Target, a DUF3942 family protein from Bacillus: MSKLDQFIERAKAYVVTDVEEKALREKYKEVIMSTMQKIRDGLKQVEGYDYHVDAEETYSNLTLHDKKVVIMIDSVKNHITVYENSDIIDEIILKEGHLFSTKHEQIFTEDILVDYLNETFKGIIG

Starting design, a 77-residue minibinder: SMTPEEVRARIEEVLRALEETRIAIFNLVELYGYVNTFFPGAGGKRTAQEIKEAIEGLQDIFQDMRIELRRLYAMLQ

In silico complex, binder last:
């Protein structure tokens, strides 16, 4: 990251408003938390399988065996970070009232989240 | 009363602390999942609740630091 980029990132933390932060949290709940809740509810009846689902208001976790996807809000940048294990695989921003995937350059949806899960866990669930 | 140089130094300290806090939250989210997976009994649930509260506490600190950055940048105007 260049010196200029670092300055710009610091300046962004200064200008993010409480309205924008609240909007990001609401969209997180609407899209990401809701998707994770569906996965948790769908897996409730499956016993003896090594898994865990966290579907919280600002962070989420799906762990199957030794692989995991973690998603959480970064309030300083006012964006959402998607991790595969410890690696960042997407940064999601609030753009015109929607969650926007910077990796896919499109609106972040339940389907894109499911695509990440399918890719991460393909070696486990096929 | 802080000099501009002191304000800039404080800004750098807060930015470093924010990055460390983000990493700590990530590590606690992982620990929360680990405890919930491997320690589902009453003791484990109590520990998981403590971890969740620690995450929430760090998120509050994160917000306080953001507010401090707003104040520090205003002092340079």
């Amino acid at each position: 990251m260049s010196k200029l980029d670092q300055f710009i990132e610091r300046a962004k933390a200064y200008v993010v408003t409480d309205v924008e932060e609240k909007a990001l949290r609401e969209k997180y709940k609407e899209v990401i938390m809701s998707t994770m809740q569906k996965i948790r509810d769908g897996l409730k009846q499956v016993e003896g399988y090594d898994y865990h689902v966290d579907a919280e208001e600002t962070y989420s976790n799906l762990t199957l065996h030794d692989k995991k996807v973690v998603i959480m809000i970064d309030s300083v940048k006012n964006h959402i970070t998607v991790y595969e294990n410890s690696d960042i695989i997407d940064e999601i921003i609030l753009k015109e009232g929607h969650l926007f995937s910077t990796k896919h350059e499109q609106i972040f949806t339940e389907d894109i989240l499911v695509d990440y899960l399918n890719e991460t866990f393909k070696g486990i669930i096929g | 009363s802080m000099t501009p140089e002191e304000v800039r130094a404080r800004i750098e300290e807060v930015l470093r602390a924010l990055e460390e806090t983000r990493i700590a939250i990530f590590n606690l989210v992982e620990l929360y999942g680990y405890v919930n997976t491997f320690f589902p009994g009453a003791g484990g649930k109590r520990t998981a609740q403590e971890i969740k509260e620690a995450i929430e506490g760090l998120q509050d600190i994160f917000q306080d630091m953001r507010i401090e950055l707003r104040r520090l940048y205003a002092m340079l105007q």

The binder meets the target with two helices. Helix 1 lies across target strand residues including H52, Y59, K68, V70, M72 and Y83. Helix 2 reaches the target's loops at E56, T58, S75 and V76, and a helical stretch around V16 and E21. All structures and outcomes here are computed predictions, and real binding may differ. Each round makes one mutation in the working design, the best sequence so far.

From what the model says, F26T likely diminishes binding. In helix 1, F26 rests against target V70, M72 and Y83. With threonine, the binder cannot be placed reliably, which suggests that a short polar side chain is a poor cover for this hydrophobic patch. F26 stays.

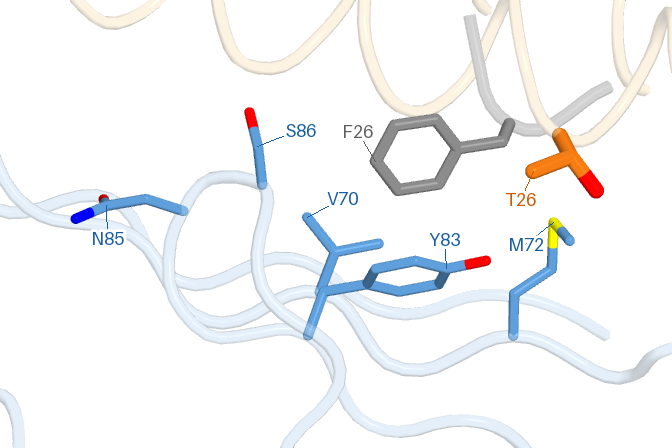
F26T beside target V70, M72 and Y83, with the old side chain gray, the new one orange and target residues blue. Dashes in these pictures mark polar contacts in a single prediction; the description keeps to bonds found in a majority of the models.

With L18A, the binder's predicted affinity rises sharply. Both side chains contact target V76 from helix 1, but the interface shifts elsewhere. Binder F26 gains target S86, binder R66 trades target V16 for E20 and N78, and binder E12 loses its salt bridge to target R10. Removing bulk may let the helices settle better. L18A enters the working design.

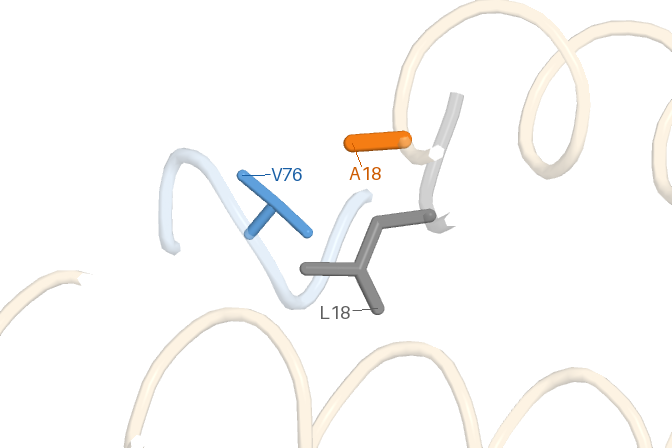
L18A beside target V76.

The R66F change is predicted to hurt binding badly. On helix 2, R66 forms a salt bridge with target E20 and lies against T17, S75, V76 and N78. Phenylalanine keeps only T17 and V76, so this largely polar spot seems to need arginine's charge and reach. R66 stays.

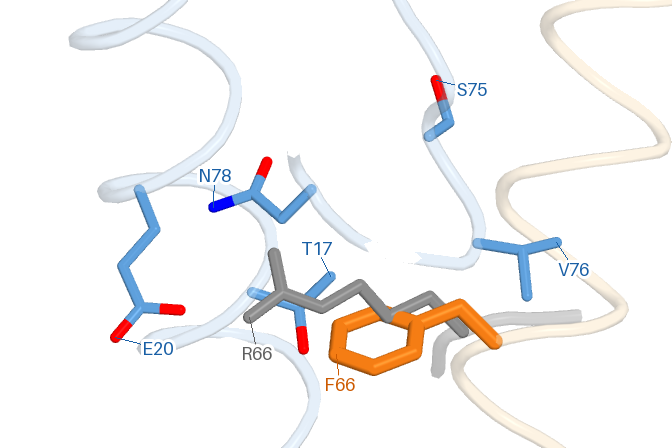
R66F among target T17, E20, S75, V76 and N78.

Our calculations indicate that R71I favors complex formation. Binder R71, late in helix 2, only grazes target R10, whereas isoleucine sits against both R10 and A13. The gain plausibly comes from closer packing and from removing a positive charge near another. R71I is carried forward.

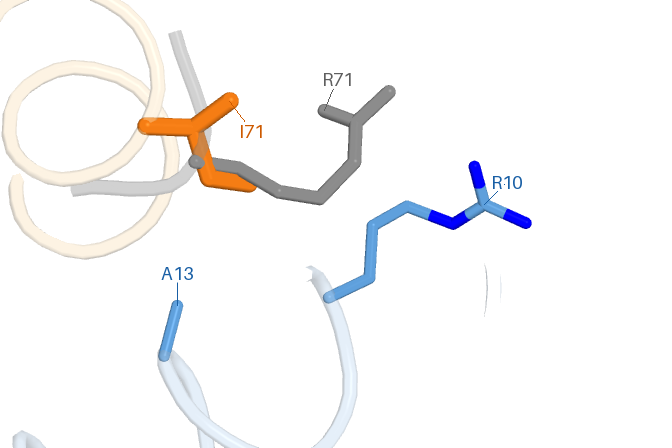
R71I facing target R10 and A13.

The T37R variant's modelled grip on the target is tighter than before. From helix 1, T37 scarcely reaches target H52. Arginine lies along that histidine, forms a salt bridge with target D50 and hydrogen-bonds to the backbone of target H65. Its length appears to bring these polar partners within range, and T37R is kept.

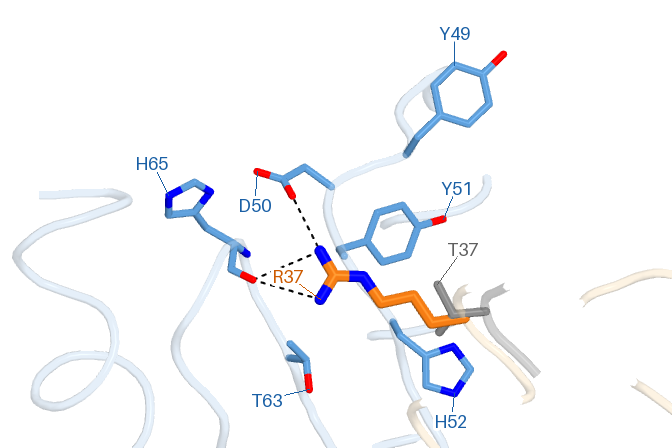
T37R near target D50, H52 and H65.

According to the model, R37Y likely weakens binding. Tyrosine contacts target Y51 and H52 and bonds to the D50 backbone, but gives up the salt bridge and the H65 bond. Binder Q59 also switches from target T58 to I73 and S75. Aromatic packing apparently does not repay these losses, so R37 stays.

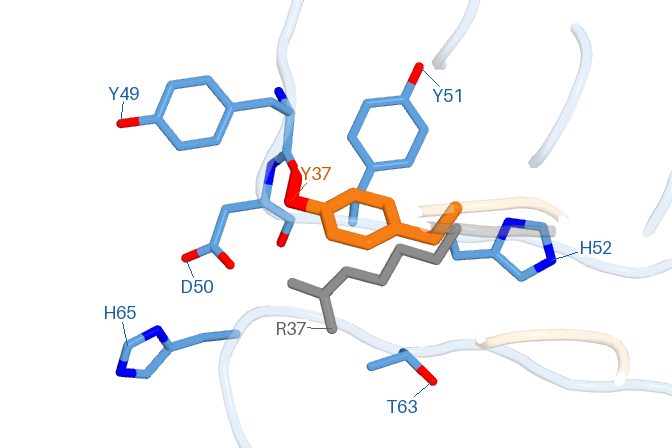
R37Y near target D50, Y51, H52 and H65.

When the binder takes A18G, its computed affinity holds about steady. Glycine all but loses alanine's contact with target V76, which suggests that the earlier gain at this position owes more to removing leucine than to alanine's own packing. The working design keeps A18.

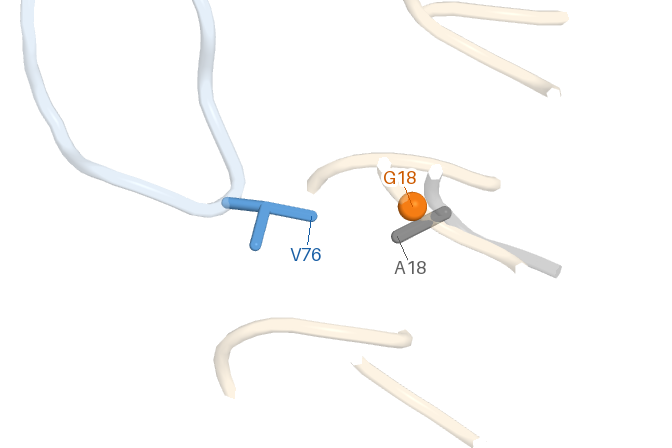
A18G beside target V76.

The I55P change is expected to hurt binding severely. Proline still touches target Y59, as isoleucine does, but binder Y32 on the other helix loses its contacts with target E56 and Y59. Proline lacks a backbone amide hydrogen and probably distorts helix 2, disturbing its neighbors. I55 stays.

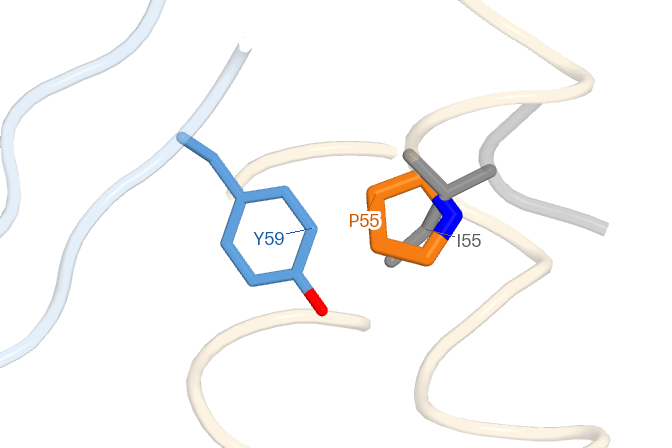
I55P beside target Y59.

Our calculations indicate that V29A strongly disfavors complex formation. Either residue contacts target Y59 from helix 1. Elsewhere, binder Q59 moves from target T58 to S75, and binder R66 loses its contact with that serine. These shifts hardly explain so large a drop, though alanine may leave a gap that valine fills. V29 stays.

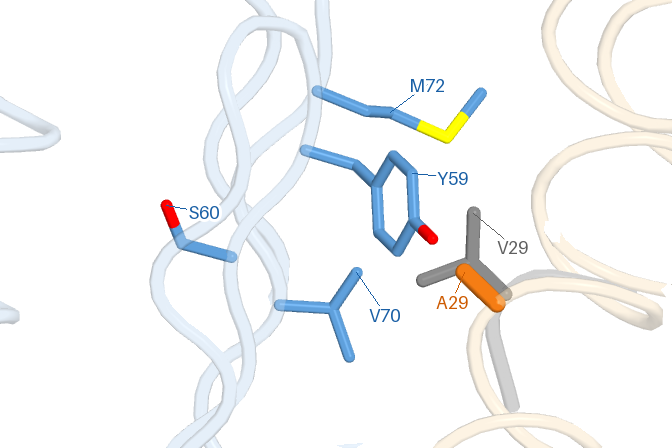
V29A among target Y59, S60, V70 and M72.

The R70P variant's predicted grip is far looser than before. Binder R70 lies against target A13 and V16, hydrogen-bonds to T17 and pairs with E20, while proline merely brushes A13. Binder N36, Q59 and I67 lose contacts too, so a kink in helix 2 may compound the missing side chain. R70 stays.

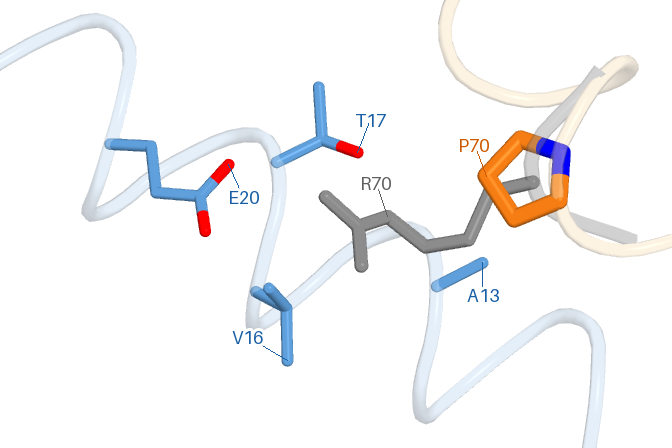
R70P facing target A13, V16, T17 and E20.

From what the model says, F26S likely diminishes binding greatly. The phenylalanine now spans target V70, M72, Y83 and S86, and serine leaves the binder without a trustworthy placement. As with threonine, the probable cause is the loss of a large hydrophobic anchor. F26 is retained.

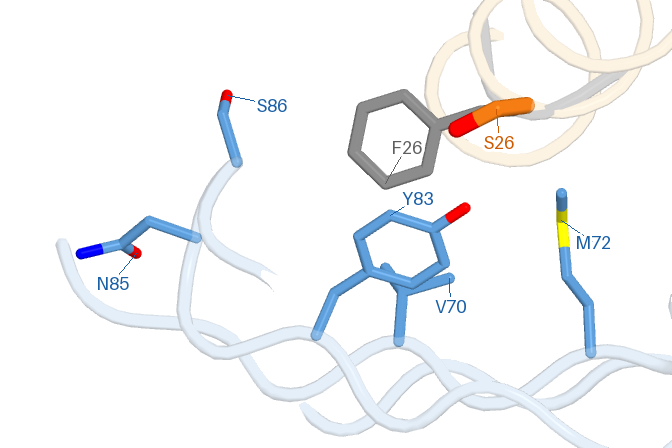
F26S, laid onto the earlier design's pose, near target V70, M72, Y83 and S86.

With Y32F, the binder's predicted affinity is essentially unchanged. This helix 1 ring meets target D54, E56 and Y59 in either form, and only the hydrogen bond to E56 disappears. The ring seems to matter more than its hydroxyl. The working design keeps Y32.

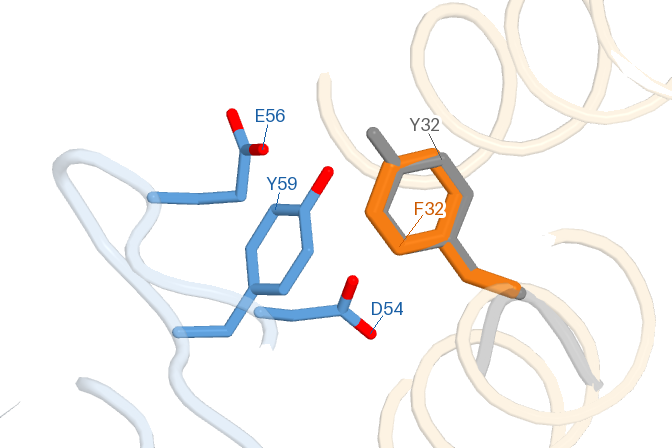
Y32F beside target D54, E56 and Y59.

The Q63I change helps binding in the model. Both residues contact target E21 from helix 2, and binder R66 loses target N78, so the contacts do not account for the gain. Isoleucine may simply sit better against the glutamate's nonpolar stem. Q63I joins the working design.

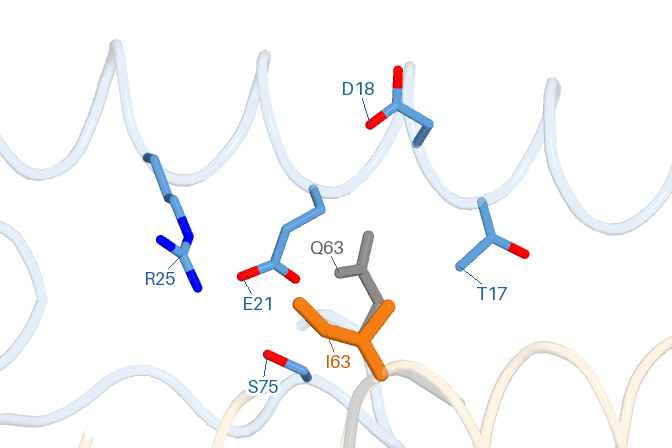
Q63I near target T17, D18, E21 and R25.

Our calculations indicate that E30D is roughly neutral toward complex formation. On helix 1, the shorter aspartate gives up glutamate's packing against target K68 but preserves the salt bridge, so either acid appears adequate. E30 stays.

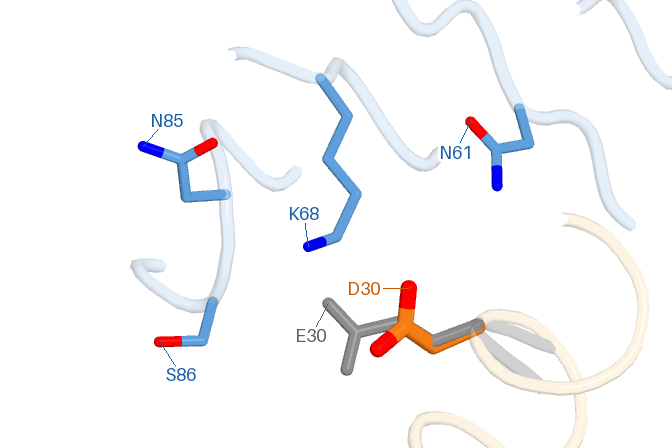
E30D near target N61, K68, N85 and S86.

The Q59L variant's computed grip is looser than before. From helix 2, Q59 hydrogen-bonds to target T58. Leucine cannot, and it only skims target R25, T58, I73 and S75. Although binder R66 regains target N78, trading a polar bond for loose contacts is probably a net loss. Q59 stays.

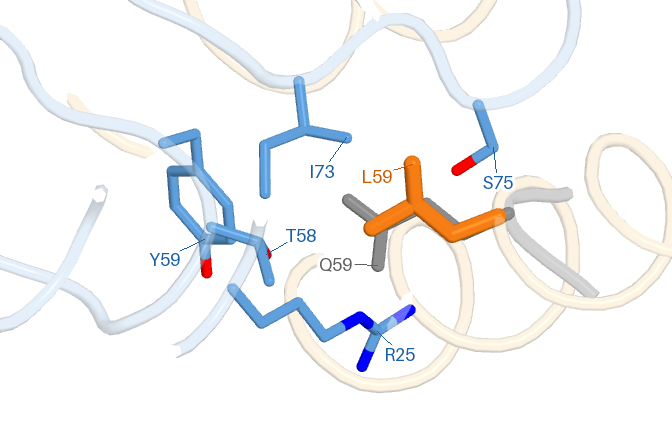
Q59L among target R25, T58, I73 and S75.

When the binder takes V29M, its predicted affinity falls steeply. Methionine keeps target Y59 and adds V70 and M72, but binder F26 loses that same M72, and binder Y32 no longer rests on target E56. Binder R22 leaves target Y83 for a salt bridge with D74, close to the like charge of target K77. The longer side chain seems to crowd its neighbors, and with the alanine result this points to a valine-sized space. V29 stays.

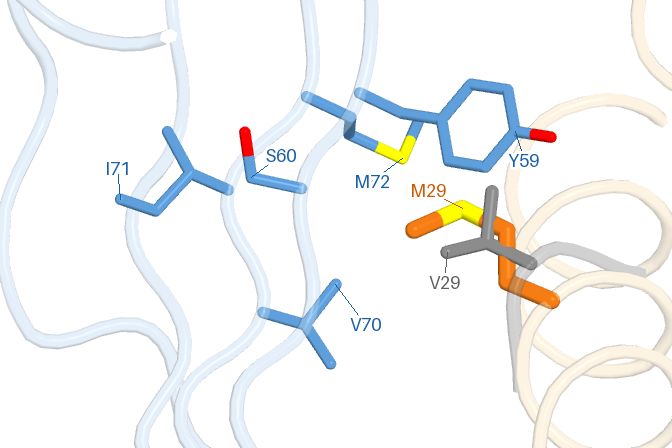
V29M among target Y59, V70 and M72.

The best design overall is L18A+T37R+Q63I+R71I, predicted to bind far better than the start and with a confidently modelled interface: SMTPEEVRARIEEVLRAAEETRIAIFNLVELYGYVNRFFPGAGGKRTAQEIKEAIEGLQDIFIDMRIELRILYAMLQ

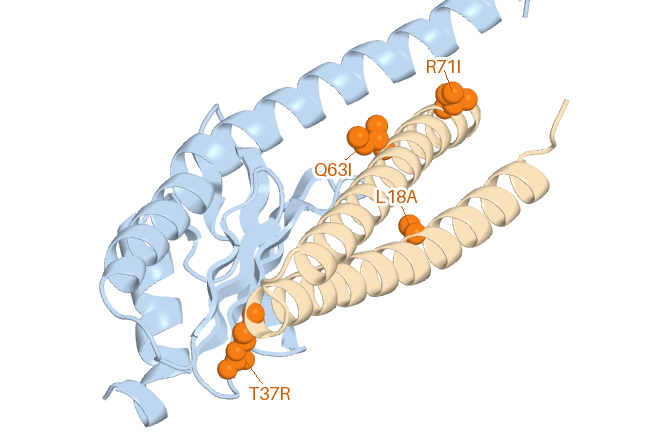
The final complex, with the target pale blue, the binder pale orange and the side chains of L18A+T37R+Q63I+R71I as orange spheres.

Against this target, the predictions favor a closely fitted hydrophobic center. Binder position 26 calls for a large ring such as phenylalanine over target V70, M72 and Y83. Around target Y59, the binder does best with valine at 29, isoleucine at 55 and either tyrosine or phenylalanine at 32. A small residue suits position 18, opposite target V76, and isoleucine suits 63 and 71, along the target's helical face.

Around that center, they favor matched polar partners: binder R37 for target D50, binder R66 and R70 for target E20, binder Q59 for target T58, and either acid at 30 for target K68. On the binder, they disfavor small polar residues at 26, shrinking or lengthening 29, leucine at 18 or 59, aromatic replacements for R37 or R66, and proline within helix 2.